User: My target is a hemerythrin-like domain-containing protein from Bacillales, possibly just one domain of it.

Target sequence: MNNQGFQSKNKAMNILENEHRYLRYLMDEWHAIVLNFEKESYSDQQEALADFRNLRKLLIGFLDPLKNHTDKEERFFFPMLGTYIGLEQGPILSIEEEHQEIDAYIGHFLHHTLGDLEDLSIKEMKVRTRDAAEAFEVLMVHFVKEESVLFPMVDRVMKTVDVDQLTEELNTLIT

Starting minibinder: MISRSDLFELLLELIKAVLQAMGSSAPRDFLYNPDDDPSEPSPDFLFFELLNRLVKKARRLRRAIE

The predicted pose of the binder on its target:
């Protein structure tokens, strides 16, 4: 939806929110293909195969932006916020564990789409898209929880010096 | 029939509504307060964990139907 009006006074959270917006854009592209399979929109196997190959290509291209974002959260954001609100008794642990779940679904899809895709029926392609559907669903809920729960906490609890440090760390390129 | 994406959209709207209600009512109550019992999380955190459990259960049930 429209994030153009979001204005956090916290520059660190603006960086993460902008990354969420970009990731949602990428997700919309590959998720549109998942929805076509779910709705059984294909009657031609070659048309389905072309979109299925593009789904795979888009998910491979999604890996680096996703990893760059989740690495920033795990290496910098979650540990910093955790010094204020705790890691094991607060929301951070469950949100961080979702990174593993998302990676597992995408990895499983990419693993089960190695080899000759030309031999897959439309039904077999649809079954495999369920991994991408799960990844999408976990990630959408994940973004909502972060934006509604964690990001507002930063403004309420974190000292300015720590927010400034986090801002510099989040601007660092991660490979 | 109710599709996978239809069920997810309903679930997502429920999650947003719950989180909005938490944020508008008592956002500061979500914080862990070390002056309280340190082994006892805030009421808002307990509610957040119940929401997470409900989301996981809803996804399991949806997969069993499909």

How does the binder sit?

Model: Every structure and binding outcome here is a prediction, with no measurement behind it. The binder lies against the target's helices. Its first helix lays F8, L12, I15 and L19 along target M140, V141, V144 and S148, while R4 and S5 hydrogen-bond to target E38. On its third helix, F45 and F48 meet target P91, N52 hydrogen-bonds to target S94 and K145, and R59, R62 and R63 pair with target glutamates. This design is our initial reference, and any mutant that beats the reference takes its place.

User: Does F48->I/N52->D raise, lower or preserve predicted binding?

Model: It lowers it, and the mutant cannot be placed reliably. Binder F48 spans target P91, I95, K145 and V149, a patch that the smaller isoleucine may not fill. Aspartate also lacks the hydrogen-donating amide of N52. Either change could be responsible.

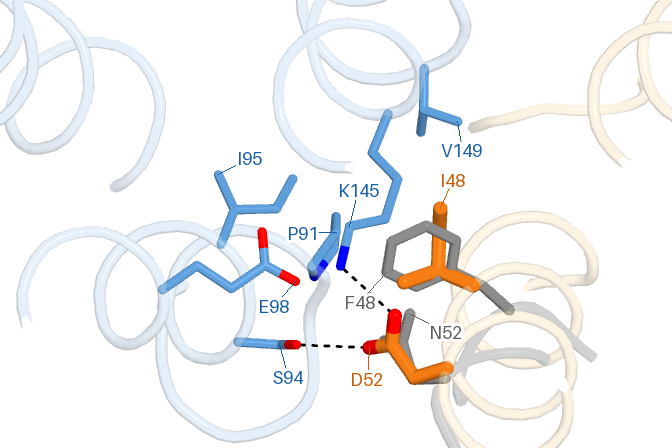
F48->I/N52->D near target P91, S94, I95 and K145, with old side chains gray, new ones orange and target residues blue. Dashes in these pictures mark polar contacts in a single prediction; a bond that most other predictions lack is treated as absent in the text.

User: Would L19->V/L51->I be a gain or a loss?

Model: A predicted gain, so this becomes the reference. In the binder's first helix, V19 keeps target S148 but gives up V144. In the third, I51 reaches target K145, where leucine has no lasting contact. Binder F47 and V55 pick up target V149 and V141, and D44 pairs with target R156. The helices may seat better, though neither replacement can be credited alone.

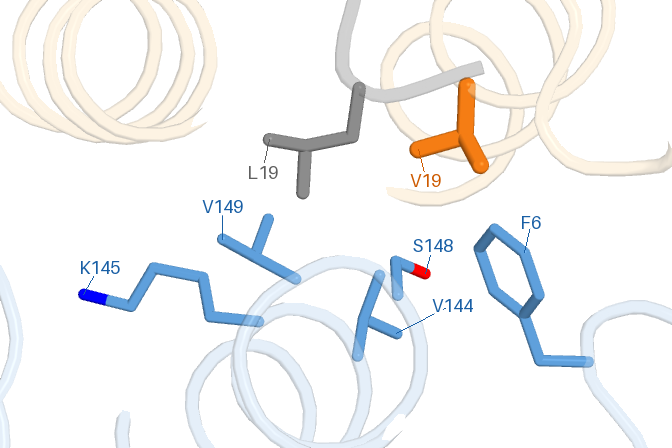
L19->V beside target V144, K145, S148 and V149.

User: A colleague thinks P41->V/D44->Y/A58->F binds more poorly than the reference. Is that true?

Model: No, it is predicted to bind far more strongly and is the new reference. Binder D44 touches target M153 and forms a salt bridge with R156, whereas Y44 spreads across target V149, P152, M153 and R156. V41 adds target I85, and F58 makes no persistent contact. Covering this largely nonpolar patch plausibly outweighs the lost charge pair, but the replacements share the credit.

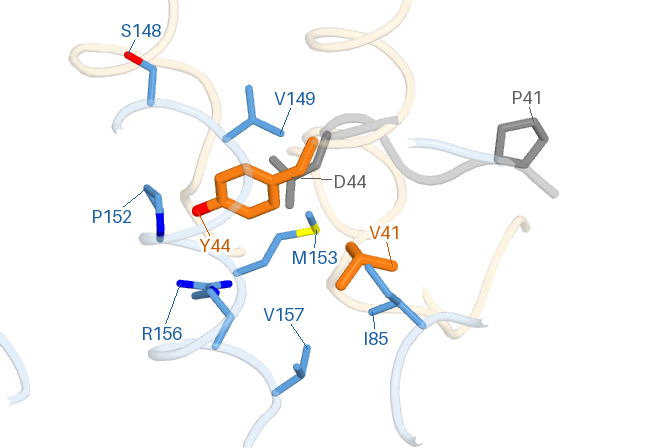
D44->Y and P41->V with target I85, V149, P152, M153 and R156.

User: Does S5->D/F8->N push affinity up or down?

Model: Sharply down, by prediction. Binder F8 rests on target E137, M140 and V141, and the small, polar asparagine keeps only E137. D5 touches target L35 but loses serine's hydrogen bonds to target E38, whose charge it shares. Both losses probably loosen the first helix.

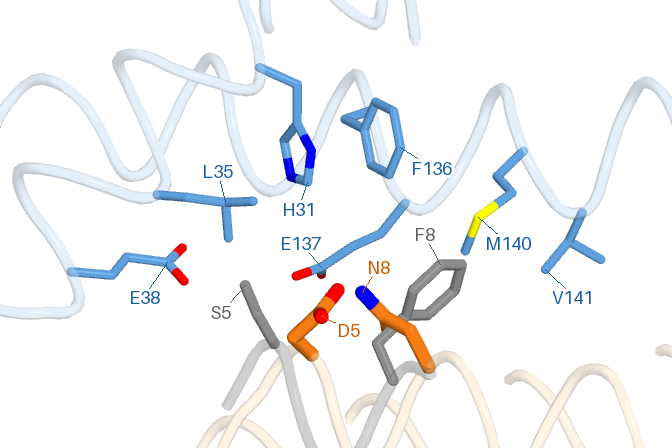
F8->N and S5->D near target L35, E38, E137, M140 and V141.

User: I only have budget for mutants that improve binding. Does V19->N/F47->Y/N52->Y qualify?

Model: It doesn't; predicted binding drops steeply. Binder N19 and Y47 still touch target S148 and V149, respectively, but bring polar groups to formerly nonpolar positions. Y52 loses asparagine's hydrogen bonds to target S94 and K145, and binder Y44 slips off target P152. Tyrosine may be too bulky at 52, although that replacement is not isolated.

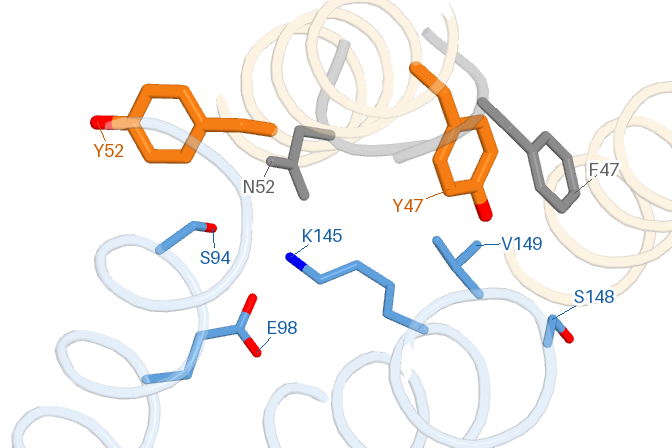
N52->Y and F47->Y near target S94, K145, S148 and V149.

User: Is L31->A/P43->L an improvement or a regression?

Model: Neither; it is predicted to perform on par, so the reference stays. Binder A31 only grazes target R156, and position 43 stays off the target with either residue. Binder M22 gains target S148 and V149 while F47 loses V149, perhaps an even trade.

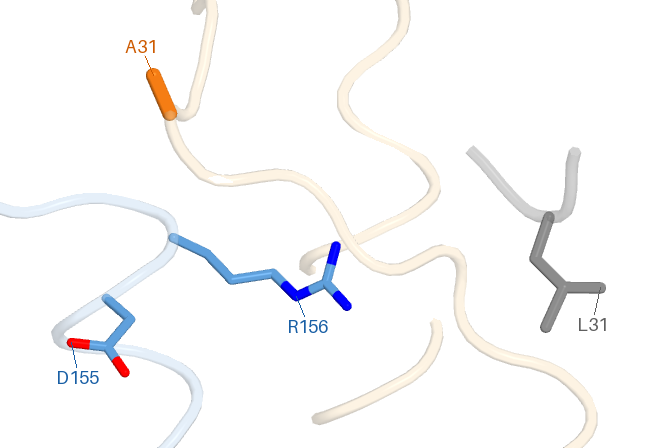
L31->A near target D155 and R156, with the old binder overlaid on the new pose.

User: Will F8->K/P27->K/R59->Y raise, lower or preserve binding?

Model: It lowers predicted binding greatly, leaving no dependable binding arrangement. Lysine would put a charge where binder F8 meets target M140 and V141, and tyrosine cannot reproduce the salt bridges from R59 to target E101 and E134. Binder P27 has no regular contact to lose, so the other replacements are likelier causes.

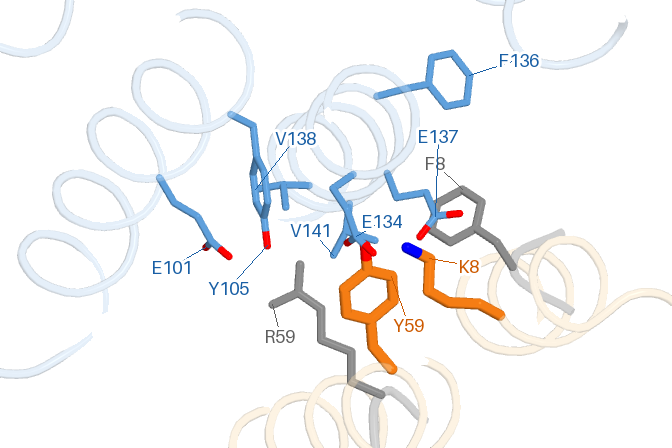
R59->Y and F8->K near target E101, E134, E137 and V141, with the mutant overlaid on the reference pose.

User: Is S25->R/F45->N/K57->R a gain or a loss?

Model: A predicted loss. Binder F45 covers target I85, P91 and M153, while asparagine merely brushes P91 and M153. Binder V41 also leaves I85. Positions 25 and 57 hold no contact before or after, which points toward the missing nonpolar ring.

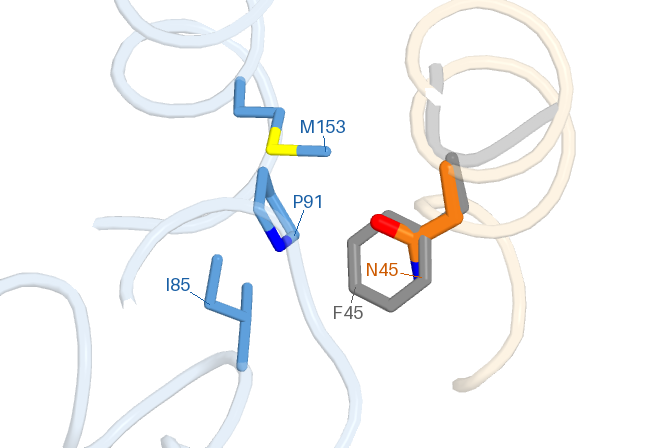
F45->N facing target I85, P91 and M153.

User: My colleague expects S5->T/L12->H/F48->W to bind more poorly. Do the predictions agree?

Model: Yes, much more poorly, and no trustworthy pose emerges. Binder F48 is surrounded by target P91, S94, I95, K145, V149 and L150, so tryptophan may not fit. Histidine adds polarity where binder L12 meets target M140, and threonine's extra methyl could disturb the bonds from S5 to target E38. These effects cannot be separated.

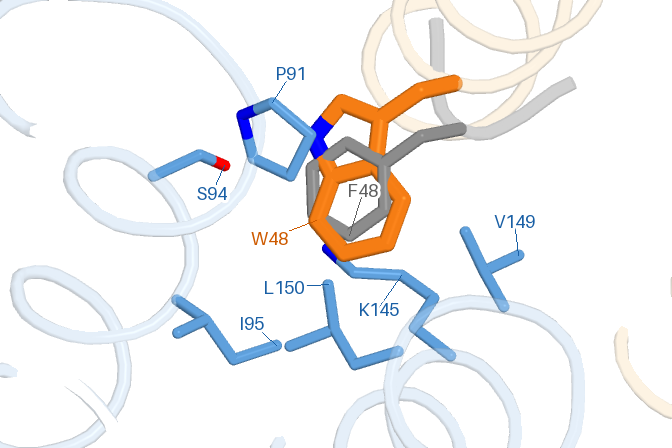
F48->W among target P91, S94, I95, K145, V149 and L150.

User: Which way does F8->L/P27->V push affinity?

Model: Predicted affinity goes far down. Binder L8 touches target F136 and E137 but loses M140 and V141, and S5 loses a hydrogen bond to target E38. V27, like the proline, makes no stable contact. With asparagine and lysine at 8 also in much weaker mutants, I infer that the ring's size and shape matter, beyond being nonpolar.

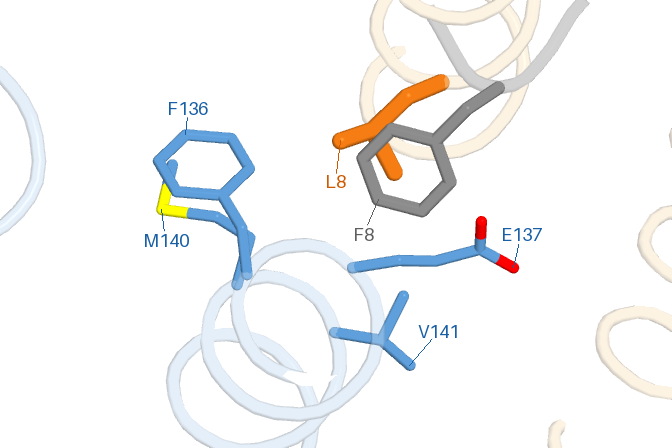
F8->L beside target F136, E137, M140 and V141.

User: Does R59->Q/R62->L earn a place in my budget for improved binders?

Model: It doesn't; predicted binding is flat. The binder gives up these arginines' salt bridges to target E101, E134 and E137, and L62 leaves the target. However, the pose shifts and Q59 hydrogen-bonds to target Y105, E137 and the backbone of E134. Neutral hydrogen bonds apparently can stand in for the charge pairs.

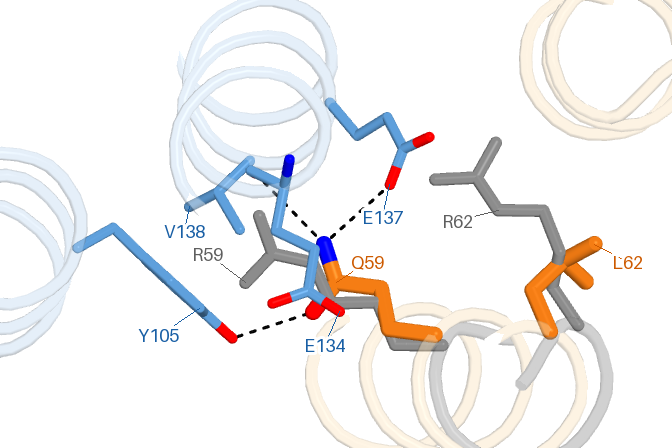
R59->Q/R62->L near target Y105, E134 and E137, with the old binder overlaid on the new pose.

User: Is R4->H/E66->S an improvement or a regression over the reference?

Model: Neither; the predictions are comparable. Binder R4 bonds to target E38 and pairs with E134 and E137, all of which histidine only skims. Yet R4 also lies near the positive target R130, so removing that repulsion may offset the loss. At the binder's tail, S66 drops only a faint contact with target R130.

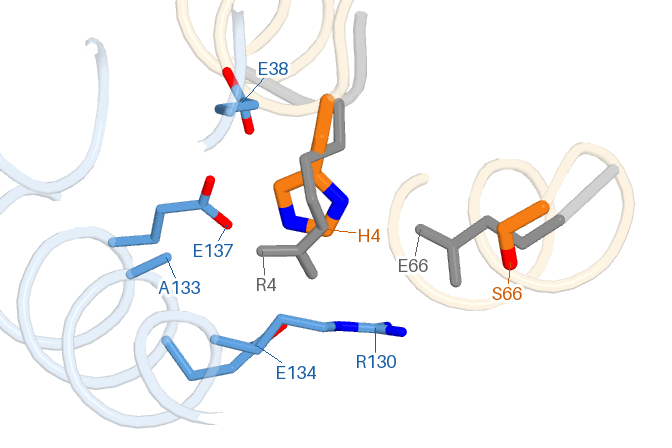
R4->H/E66->S near target E38, R130, E134 and E137.

User: Tell me whether L12->V/F45->Y raises, lowers or preserves binding.

Model: It lowers it in the prediction. The shorter binder V12 no longer reaches target M140. Y45 keeps target P91 and M153 and hydrogen-bonds to the backbone of I85, but both it and binder V41 stop packing against I85. The new bond seemingly cannot repay the lost nonpolar contact.

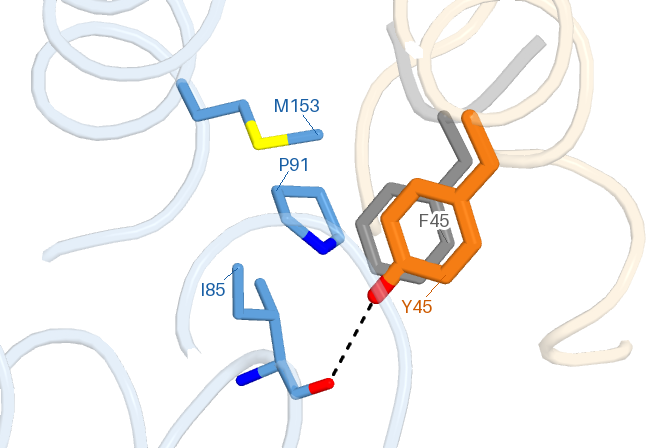
F45->Y with target I85, P91 and M153.

User: Would V18->I/S42->E be a gain or a loss?

Model: A predicted gain, making this the reference. Neither binder position has a sustained target contact before or after, so the contacts don't explain it. Isoleucine might fill the binder's own core better, and glutamate favors helices, but that is conjecture.

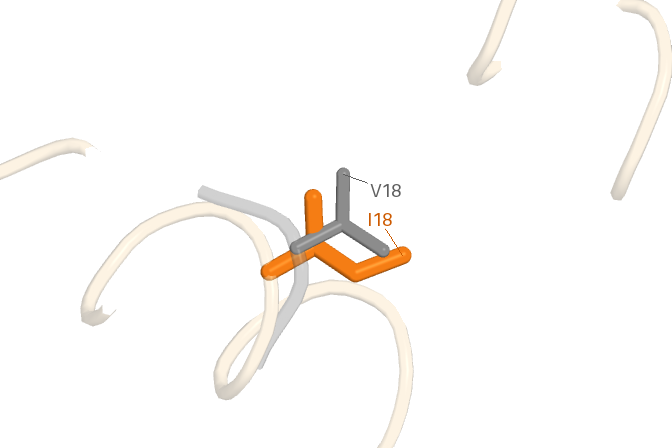
V18->I, with no target residue close enough to be drawn.

User: Is my colleague right that L14->E/L50->A binds more poorly than the reference?

Model: No, predicted binding is comparable, and the reference stands. Both binder positions remain off the interface. Elsewhere, binder R4 gains a salt bridge to target E137 and M22 reaches target V149, while L12 and F47 lose their contacts. These shifts may cancel.

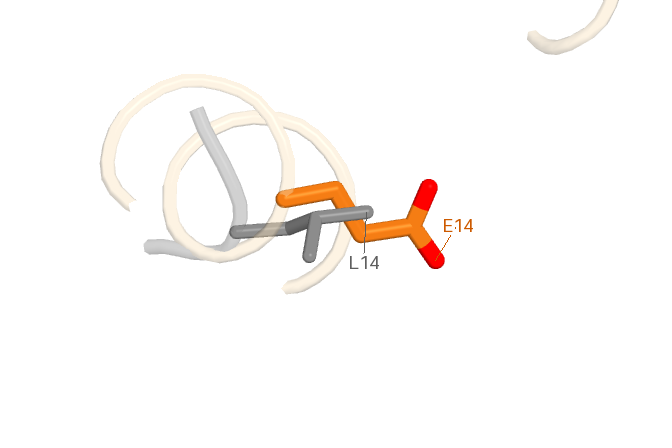
L14->E, with no target residue near enough to show.

User: Does L12->K/Y44->D/F45->S move affinity up or down?

Model: Far down in the prediction, with no credible placement on the target. Lysine would bring a charge to target M140, aspartate removes the ring lying over target V149, P152 and M153, and serine is too small to cover target I85 and P91. Earlier references dock with D44, so that replacement alone is unlikely to explain the collapse.

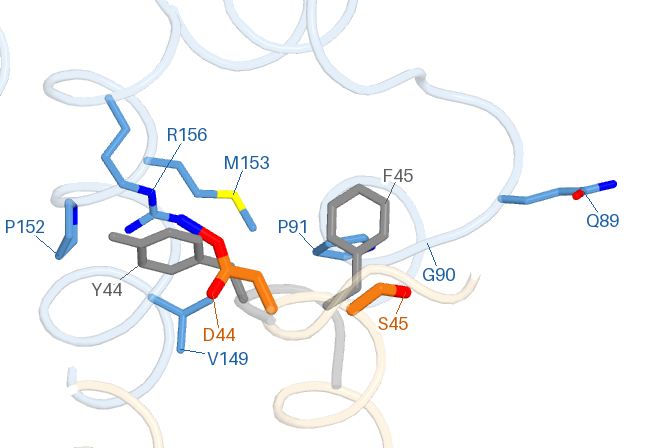
Y44->D and F45->S near target P91, V149, P152, M153 and R156.

User: Which design is best overall, and what does this target want?

Model: The best carries V18->I/L19->V/P41->V/S42->E/D44->Y/L51->I/A58->F. It has a confidently modelled interface and is predicted to bind far better than the start.

Final sequence: MISRSDLFELLLELIKAIVQAMGSSAPRDFLYNPDDDPSEVEPYFLFFELINRLVKKFRRLRRAIE

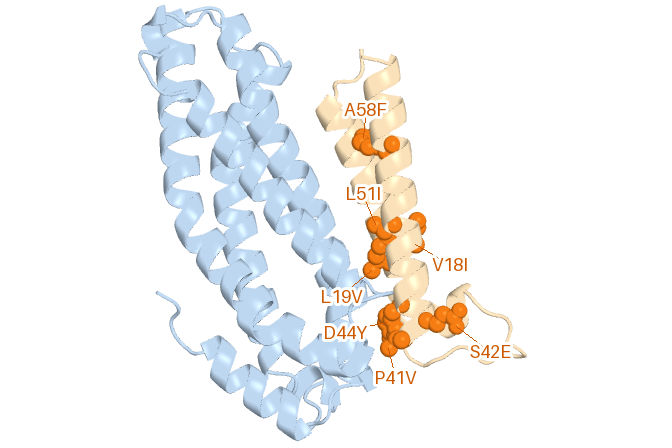
The whole final complex, with the target pale blue, the binder pale orange and side chains that differ from the start as orange spheres.

The predictions favor broad nonpolar coverage, though every mutant combines replacements, so individual roles are inferred. On the binder's first helix, they favor F8 against target M140 and V141, with L12 long enough to reach M140 and V19 beside target S148. On the third, they favor Y44 over target V149, P152, M153 and R156, F45 on target I85, P91 and M153, and F48 between target P91, I95 and V149, supported by V41 and I51.

Small hydrogen-bonding side chains appear to suit binder positions 5 and 52, with serine at target E38 and asparagine at target K145. The binder's arginines at 4, 59 and 62 look more negotiable, as do its positions 14, 31, 43 and 50. The predictions argue against shrinking or adding polarity to binder positions 8, 12 and 45, resizing F48, or placing an acid next to target E38.